User: What does this antibody Fv look like at the start, and how does it sit on its target, an RsbT co-antagonist RsbRD N-terminal domain-containing protein from a Deltaproteobacteria bacterium?

Target: MEDLVINELTAIKTMVIRWKEAYLRDAPLDGGGEFLVEEFREEVTSYVVPYVRRLFENKYLNEAEVSDFLGSCYLQVEELQNALEELEHSWLRIVDKG

Starting design: VH: QVQLVQSGAEVKKPGSSVKVSCKASGGSFISFPISWVRQAPGQGLEWMGGIPLMGGLANYAQKFQGRVTITADESTSTAYMELSSLRSEDTAVYYCARKPRRSKDNAEGRGRGLIIWGQGTTVTVSS VL: QSALTQPASVSASPGQSITISCTGTSSDVERIGYISWYQQHPGKAPKLLIFDVSKRASGVSHRFSGSKSGNTASLTISGLQAEDEADYYCSSRGDDGIYVFGTGTKVTVL

Here is the predicted structure of the unmutated complex.
């Protein structure tokens, strides 16, 4: 894998991580976080996957490299889901004290 | 309520470039991809491309690949579409549009329809 | 060449029903499941009527309905009214994030 390609994939991964952080900041505390997770997943699929597929089609990446990189991006979606579930559980504890 | 407000009409000469802005207000810009759609006089709607929130990675219709550049500025909640090497055929109304954010209260946000549209920007290319 | 083909025009008298087809190629079967329909009056931005083949957007009259069969989606307007005279477009967005608009249909109320 060429250094320019590594740098580009790193920049994309950084962007996906920043995206996750923005969704977490905007998340509703009282439920509905699963819809943000679905939106984040759809955006990764709609914008990251086609770019990485073009890199594969142009032979900058092999199949394993594509799978590994995309897997790391979708792991960010799973991390958002886990974080939002924890926030929802914390909110339920606050409401139950009332 | 998210609104999309576009920059004003432009008159351009062939061979030049045009850059249209689309400012989002009334919500978080970061969570909402923006699509660009144009319509030449008497013609149909034509999707040009779109960009997710954080910018840097636009997706383009093949017809416009290489001539269109779509960017976003998170700090101003504004998306931009720049079309280069203008021809008379590029005379059209240019719209920005998006779907609403997914939420438990918003059925349209769960679909793929473009429900929020800017007012349109007329670009005229003439000598 | 992912084009969605619509009839160029359809006309009918007030009170009648019309159906507008939107046909993809055989490779567009996936996209037909995500069809949206838009209404556009002259000088106005398009307005979303139907999403996900058959779901009405908020505030849209039940006179508008959508369906699909095979590689064709259909918009039906029942009880045609003068205000329905407009251009109509189908559109889809695939999993690749690409939107495709149909060729457009002018509806004339006689």
């Amino acid at each position: 894998m060429e250094d320019l390609v590594i740098n580009e994939l790193t920049a994309i991964k950084t962007m996906v991580i920043r995206w996750k952080e923005a969704y977490l900041r905007d998340a509703p505390l009282d439920g509905g976080g699963e819809f943000l997770v679905e939106e984040f997943r759809e955006e990764v699929t709609s914008y990251v996957v086609p770019y990485v597929r073009r890199l594969f089609e142009n032979k900058y990446l092999n199949e394993a490299e594509v799978s590994d990189f995309l897997g790391s991006c979708y792991l960010q979606v799973e991390e958002l889901q886990n974080a939002l579930e924890e926030l929802e559980h914390s909110w339920l504890r606050i409401v139950d004290k009332g | 309520q998210v609104q999309l407000v576009q920059s004003g009409a432009e008159v351009k000469k062939p061979g030049s470039s045009v850059k249209v802005s689309c400012k989002a207000s009334g919500g978080s810009f970061i969570s909402f991809p923006i699509s660009w759609v144009r319509q030449a006089p008497g013609q149909g709607l034509e999707w040009m491309g779109g960009i997710p929130l954080m910018g840097g990675l636009a997706n383009y219709a093949q017809k416009f690949q290489g001539r269109v550049t779509i960017t976003a500025d998170e700090s101003t909640s504004t998306a931009y579409m720049e079309l280069s090497s203008l021809r008379s055929e590029d005379t059209a109304v240019y719209y920005c549009a998006r779907k609403p954010r997914r939420s438990k209260d918003n059925a349209e946000g769960r679909g793929r329809g473009l429900i929020i549209w800017g007012q349109g920007t007329t670009v005229t290319v003439s000598s | 060449q992912s084009a969605l083909t619509q009839p160029a025009s359809v006309s009918a008298s007030p009170g009648q029903s019309i159906t507008i087809s939107c046909t993809g190629t055989s490779s567009d079967v996936e996209r037909i499941g995500y069809i949206s329909w838009y209404q556009q009056h002259p000088g106005k931005a398009p307005k979303l009527l139907i999403f996900d083949v058959s779901k009405r957007a908020s505030g849209v009259s039940h006179r508008f309905s959508g369906s699909k069969s095979g590689n064709t989606a259909s918009l039906t307007i029942s009880g045609l009214q003068a205000e329905d005279e407009a251009d109509y477009y189908c559109s889809s967005r695939g999993d690749d994030g690409i939107y495709v608009f149909g060729t457009g249909t002018k509806v004339t109320v006689l």

Reply: The structures and binding outcomes here are computed predictions, not measurements. Numbering runs sequentially along each chain. Binder residues carry HC (heavy chain) or LC (light chain), and the rest are the target's.

The Fv covers a mostly helical surface. In CDR-H2, HC P52, HC M54 and HC L57 lie against a largely hydrophobic patch of M15, W19, Y47 and Y51. CDR-H1 meets A22, Y23 and D26. Basic side chains of CDR-H3 pair with D26, E39 and E42 and rest on F35, while LC R93 reaches E42 and S46. The best design at any point, initially this one, is the template against which each variant is compared.

User: What happens with S to K at HC position 31 and G to L at LC position 97?

Reply: The variant ranks lower. HC K31 keeps the serine's contact with Y23 and adds a salt bridge to D26, and LC L97 settles against T45 and S46. However, HC R101 loses its own bridge to D26, so the lysine may just be competing for an occupied charge.

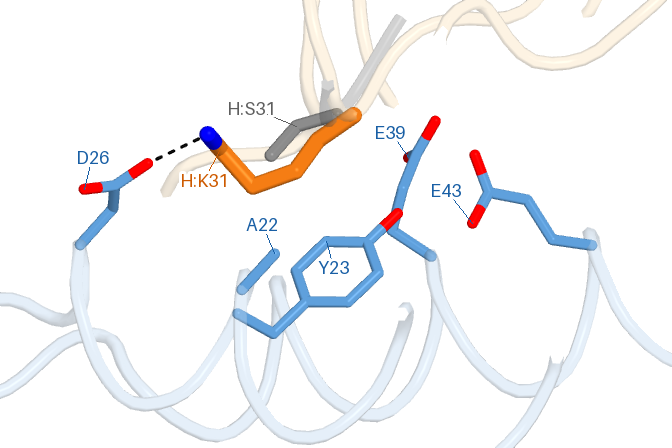
S to K at HC position 31 near Y23 and D26, with the old side chain gray, the new one orange and target residues blue. Dashes in these pictures mark polar contacts in a single prediction; the text counts only contacts that most of the models share.

User: And P to A at HC position 33 with P to M at HC position 52?

Reply: This pair is predicted to boost binding, and both substitutions enter the template. HC A33 still touches Y47, and HC M52 adds E43 to the proline's contacts with W19 and Y47. HC M54 also gains a backbone hydrogen bond to W19, and HC N59 reaches P50. Flexible methionine may fit well between the aromatic rings, though neither change is tested alone.

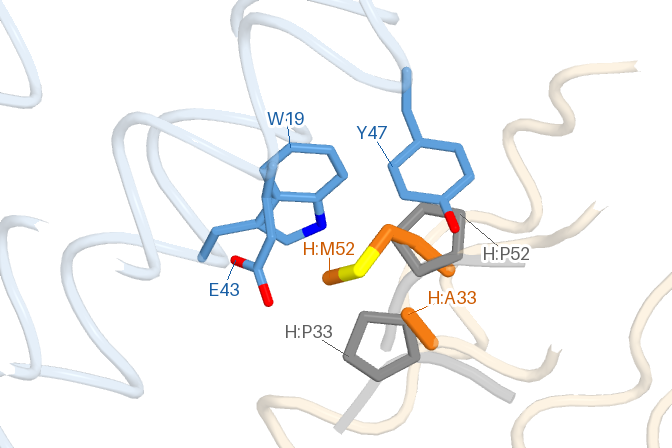
P to A at HC position 33 and P to M at HC position 52, with W19, E43 and Y47.

User: How about I to Y at HC position 30 and M to W at HC position 54?

Reply: It ranks below the new template. HC I30 lies against A22, Y23 and D26, whereas tyrosine finds no lasting contact. HC W54 reaches Y23 but gives up R18 and the backbone bond to W19. The rigid rings may follow this surface less closely.

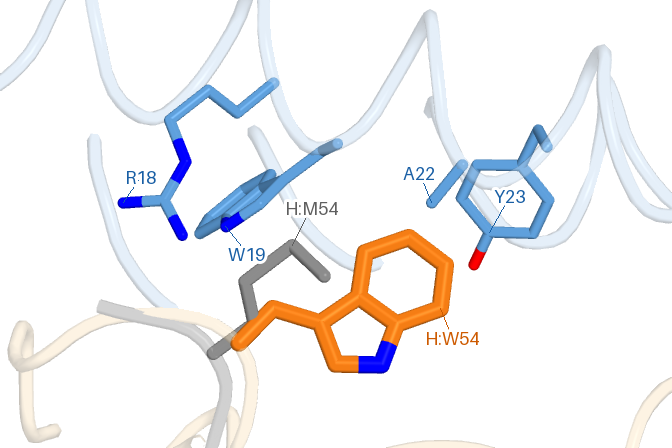
M to W at HC position 54, with R18, W19, A22 and Y23.

User: What of three HC substitutions, S to G at position 28, I to A at position 30 and M to Y at position 54?

Reply: Together they are predicted to diminish binding. HC Y54 preserves the methionine's contacts, but HC G28 drops the hydrogen bond to D26, HC A30 only grazes A22, and HC L57 trades Y51 for W19. Thinner coverage by CDR-H1 could contribute.

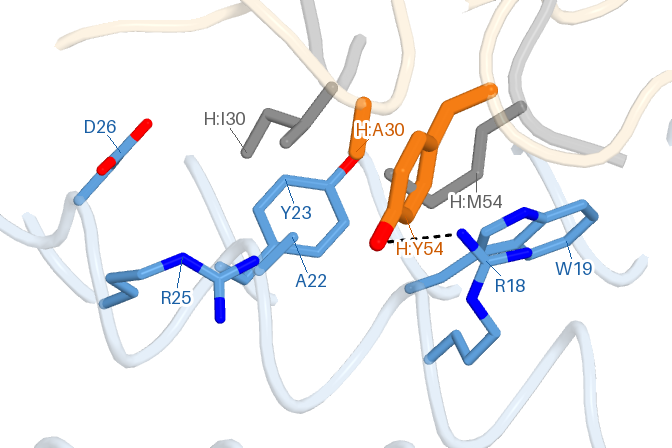
M to Y at HC position 54 and I to A at HC position 30, near W19, A22 and D26.

User: Next, M to V at HC position 54 and G to I at HC position 55?

Reply: The variant ranks far lower. Of the methionine's partners, R18, W19 and A22, valine retains only W19, without the backbone bond. HC I55 gains M15 and W19, but HC L57 loses M15. Two adjacent beta-branched residues, one replacing a pliable glycine, may strain the loop.

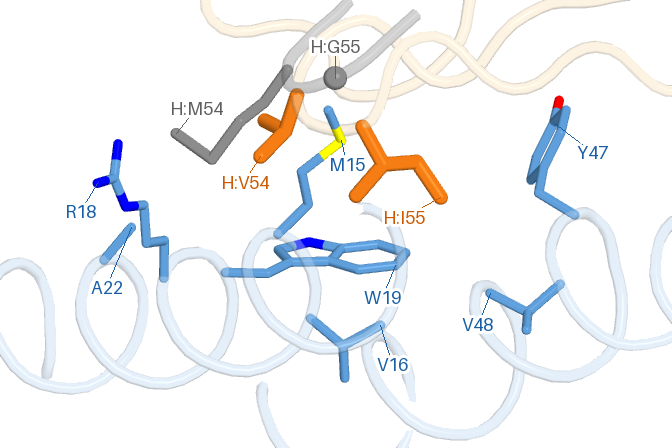
M to V at HC position 54 and G to I at HC position 55, near M15, R18, W19 and A22.

User: What if the HC takes S to E at position 28, G to R at position 50 and M to F at position 52?

Reply: Predicted binding is greatly diminished. HC E28 loses the serine's bond to D26, and HC F52 keeps the methionine's partners. HC R50 hydrogen-bonds to S46 and Y47 where glycine hardly made contact. Yet HC A33 leaves Y47, and HC M54 loses R18 and its backbone bond to W19, which suggests that the extra bulk displaces neighbours.

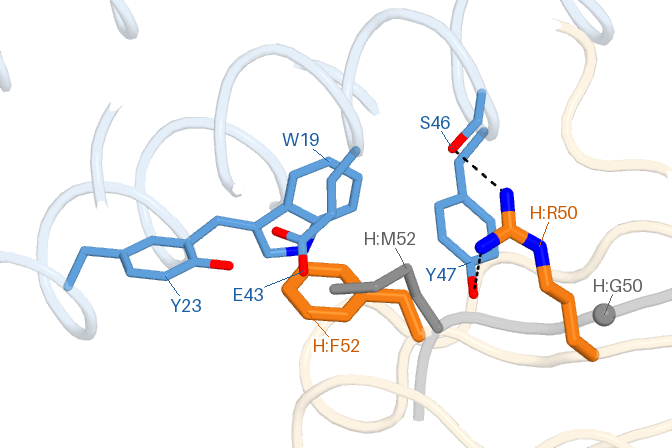
G to R at HC position 50 and M to F at HC position 52, with W19, E43, S46 and Y47.

User: And S to A at HC position 28 with S to N at HC position 103?

Reply: The ranking is about the same, so the template stays. HC A28 cannot hydrogen-bond to D26, and HC N103 only brushes F35, as serine does. HC K104 also loses its bond to the D30 backbone. Both hydrogen bonds appear dispensable.

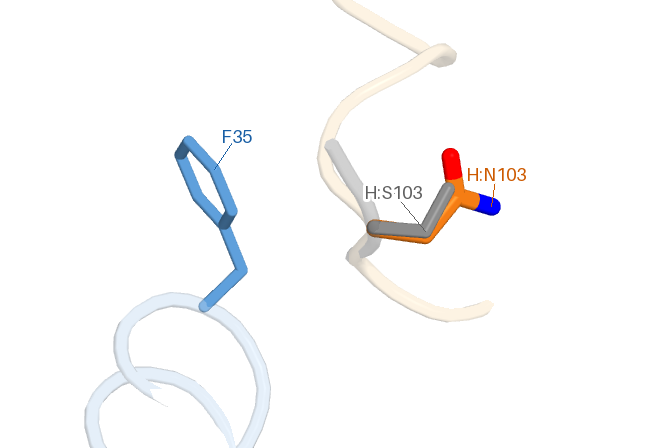
S to N at HC position 103, beside F35.

User: How does G to R at HC position 50 fare with L to N at HC position 57?

Reply: That combination ranks lower. HC L57 nestles among M15, Y47, V48 and Y51, while polar asparagine only skims the area, probably a poor match for a greasy patch. HC R50 again bonds to S46 and Y47, and again HC A33 loses Y47 and HC M54 its backbone bond.

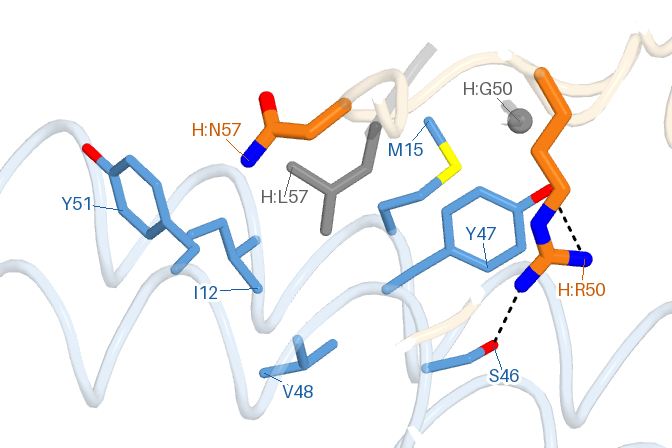
G to R at HC position 50 and L to N at HC position 57, near M15, S46, Y47 and Y51.

User: What about S to M at HC position 31 and A to L at HC position 58?

Reply: These are predicted to diminish binding. HC M31 lies on W19 and Y23, where the template's serine only grazes E39 and E43, and HC L58 stays as marginal as alanine. HC F29 gains A22 and D26, and HC L57 shifts from Y51 to I12. That shift may matter, but the contacts offer no clear explanation.

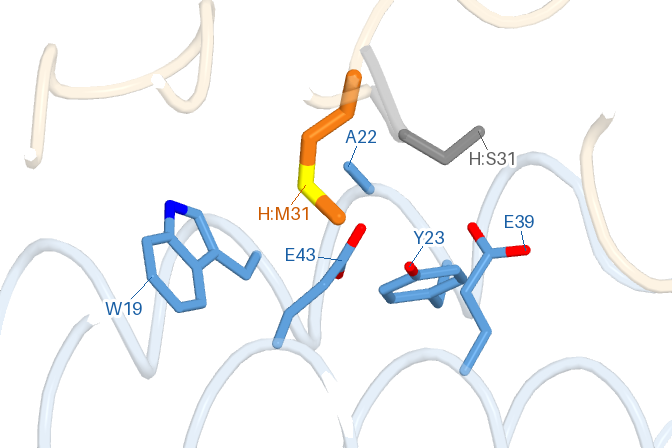
S to M at HC position 31, near W19, A22 and Y23.

User: And I to F at HC position 30 with R to K at HC position 101?

Reply: This ranks level with the template, which is kept. HC F30 holds A22 and Y23 but not D26. HC K101 exchanges the arginine's D26 and L36 for Y23, E39 and a salt bridge to E43, while HC R102 gains a bridge to E39. With several carboxylates nearby, a positive charge can apparently switch partners.

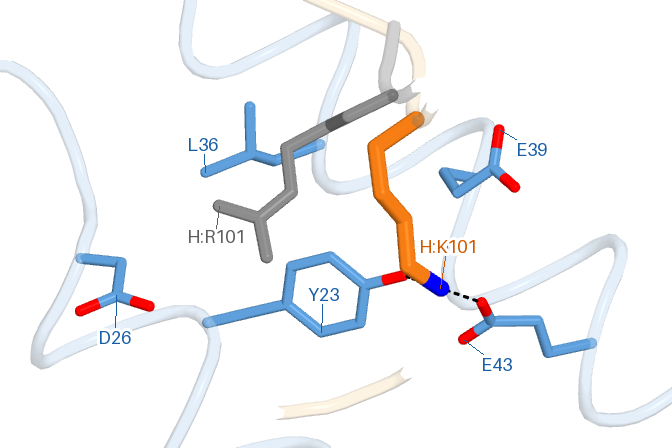
R to K at HC position 101, among Y23, D26, L36, E39 and E43.

User: What if R to K at HC position 101 comes with L to Y at HC position 57?

Reply: Then the design ranks far lower. HC Y57 keeps Y51 but leaves M15, Y47 and V48 for E8 and I12, and HC M54 loses its backbone bond. HC K101 makes only glancing contacts this time. Since lysine is tolerated in the previous variant, the tyrosine is the likelier cause, perhaps being too large for the leucine's niche.

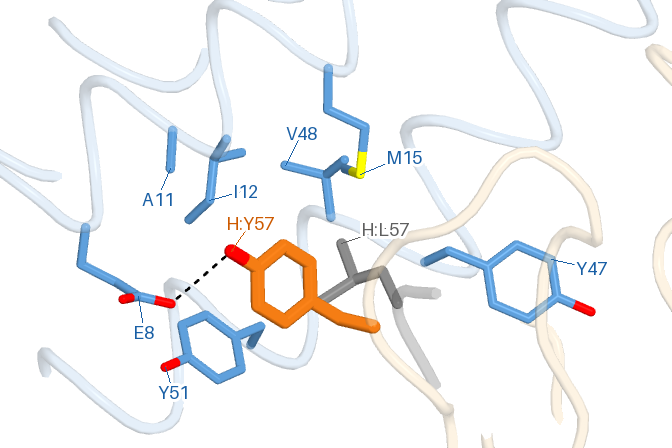
L to Y at HC position 57, with E8, I12, M15, Y47, V48 and Y51.

User: How about G to E at HC position 50 and R to K at HC position 110?

Reply: The prediction is diminished binding. HC K110 loses the arginine's contact with F35. HC E50 presses on Y47, but HC L57 comes away from Y47 and V48, and HC M52 from E43. New hydrogen bonds from HC N59 and LC R93 evidently do not compensate.

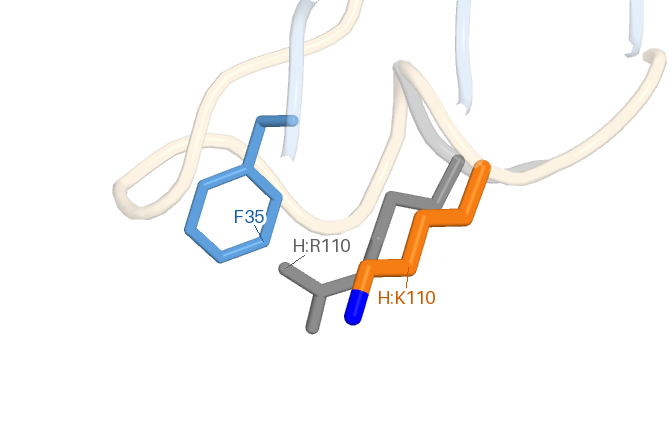
R to K at HC position 110 beside F35, with the old binder laid onto the new pose.

User: And K to R at HC position 104 with R to H at HC position 110?

Reply: This variant ranks lower. HC R104 keeps the D30 salt bridge and F35, and moves its hydrogen bond from the backbone of D30 to that of G31, but no longer lies along G31 and G32. HC H110 misses F35. Reduced cover of this loop and ring is a plausible cost.

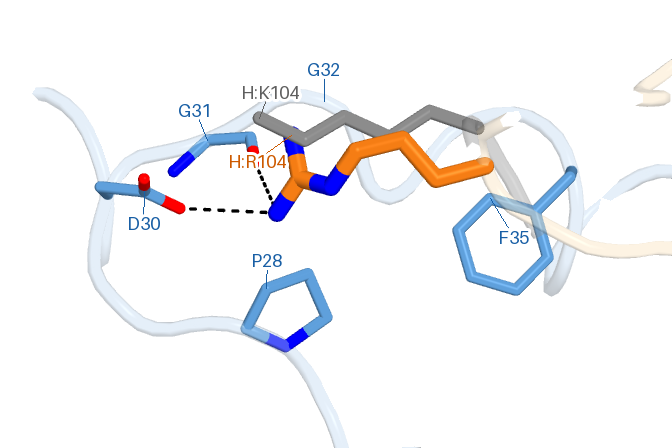
K to R at HC position 104, near D30, G31, G32 and F35.

User: What comes of S to W at position 28, R to M at position 102 and R to N at position 110, all in the HC?

Reply: Predicted binding is essentially unchanged, and the template stands. HC W28 loses the bond to D26. HC M102 gives up salt bridges to E38 and E42 but still lies along F35, E38 and E39, with its backbone bond to E39 intact. HC N110 retains F35. Packing may therefore matter more than charge at these two CDR-H3 positions.

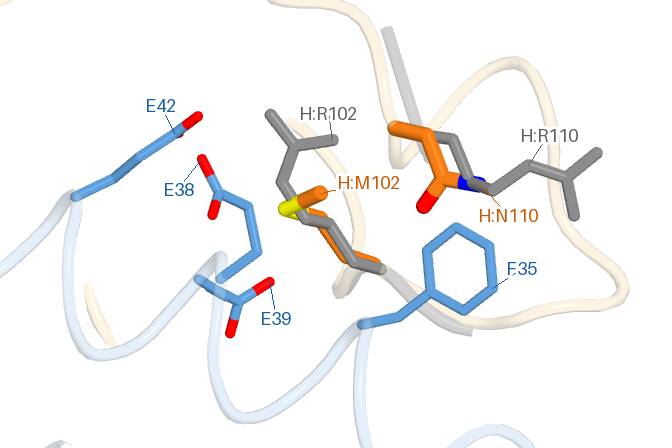
R to M at HC position 102 and R to N at HC position 110, with F35, E38, E39 and E42.

User: What about G to N at HC position 50 and R to T at HC position 101?

Reply: They rank below the template. Short, neutral HC T101 loses D26 and L36, and HC R102 swings from F35 toward Y23 and E43. HC N50 hydrogen-bonds to Y47, but HC A33 loses that ring and HC N59 loses P50. Lost charge pairing and crowding at Y47 could both contribute.

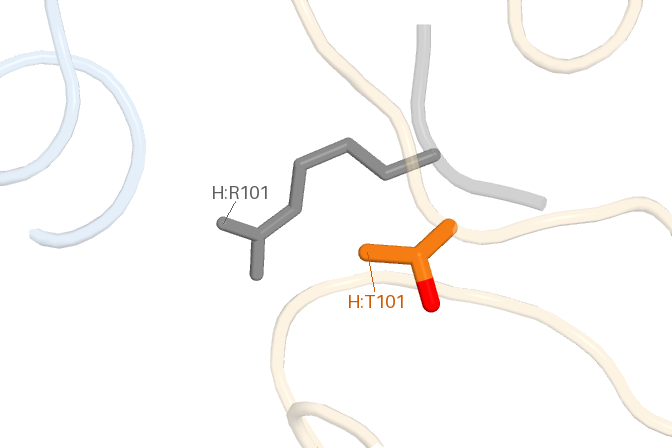
R to T at HC position 101, with the old binder laid onto the new pose and no target residue close enough to draw.

User: And F to S at HC position 29 with R to K at LC position 93?

Reply: The variant ranks higher and becomes the template. HC F29 has no stable target contact, and serine just approaches D26. LC K93 hydrogen-bonds to S46 as arginine does, and HC R101 gains Y23. These small shifts do not clearly account for the gain.

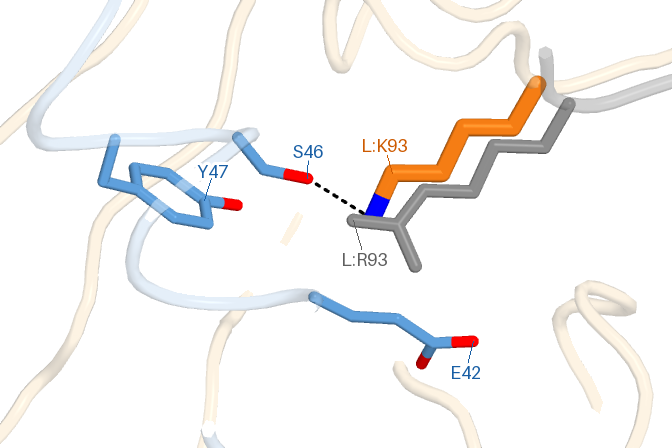
R to K at LC position 93, near E42, S46 and Y47.

User: What about S to I at HC position 31, G to A at HC position 113 and I to W at LC position 32?

Reply: The trio is predicted to boost binding and is carried forward. HC I31 sits against W19, A22 and Y23, where serine has only faint contacts. The other two positions make no lasting target contact before or after, though HC R112 regains a salt bridge to E42. Compact isoleucine may suit this hydrophobic spot better than the longer lysine or methionine, but its share is not isolated.

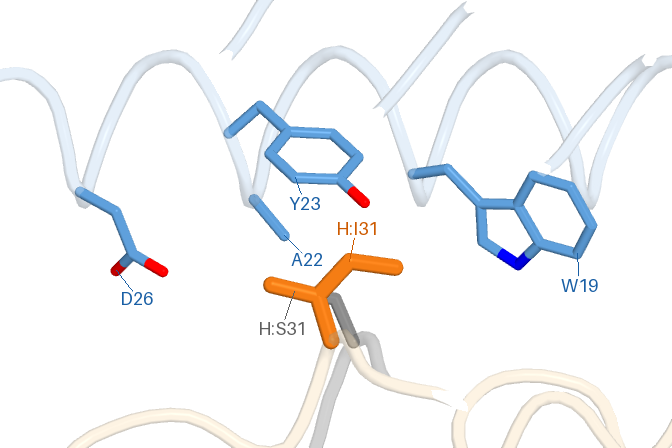
S to I at HC position 31, with W19, A22, Y23 and D26.

User: Which design is best overall?

Reply: That last variant, which ranks far higher than the start and has a confidently predicted interface. It carries HC S29, I31, A33, M52 and A113, plus LC W32 and K93.

Final design: VH: QVQLVQSGAEVKKPGSSVKVSCKASGGSSIIFAISWVRQAPGQGLEWMGGIMLMGGLANYAQKFQGRVTITADESTSTAYMELSSLRSEDTAVYYCARKPRRSKDNAEGRGRALIIWGQGTTVTVSS VL: QSALTQPASVSASPGQSITISCTGTSSDVERWGYISWYQQHPGKAPKLLIFDVSKRASGVSHRFSGSKSGNTASLTISGLQAEDEADYYCSSKGDDGIYVFGTGTKVTVL

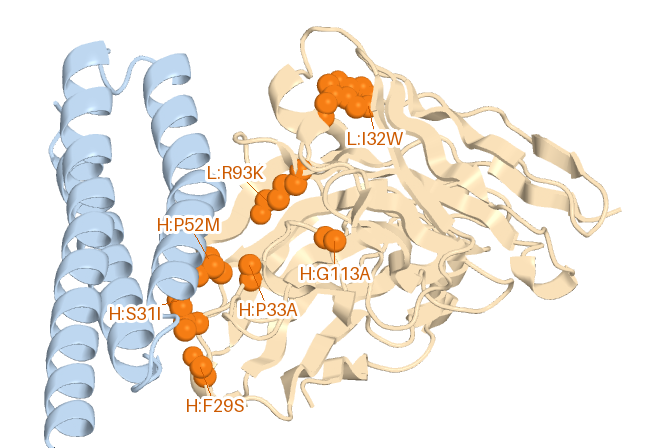
The whole final complex, with the target pale blue, the binder pale orange and side chains that differ from the start as orange spheres.

User: What does this target want from a binder?

Reply: The predictions favor medium-sized hydrophobic side chains over the patch around W19 and Y47: HC I31, HC M52, HC M54 and HC L57, with small HC A33 alongside. They also favor a long basic residue at HC position 101 among the carboxylates, and CDR-H3 side chains at positions 102, 104 and 110 that stay on F35. HC R112 and LC K93 pair with E42, while HC position 28 tolerates both small and large residues.

The predictions disfavor replacing HC G50, HC M54 or HC L57. Every variant that does so ranks lower, although each also carries other substitutions. Above all, they argue against added bulk that makes new contacts while pushing neighbours off W19 and Y47.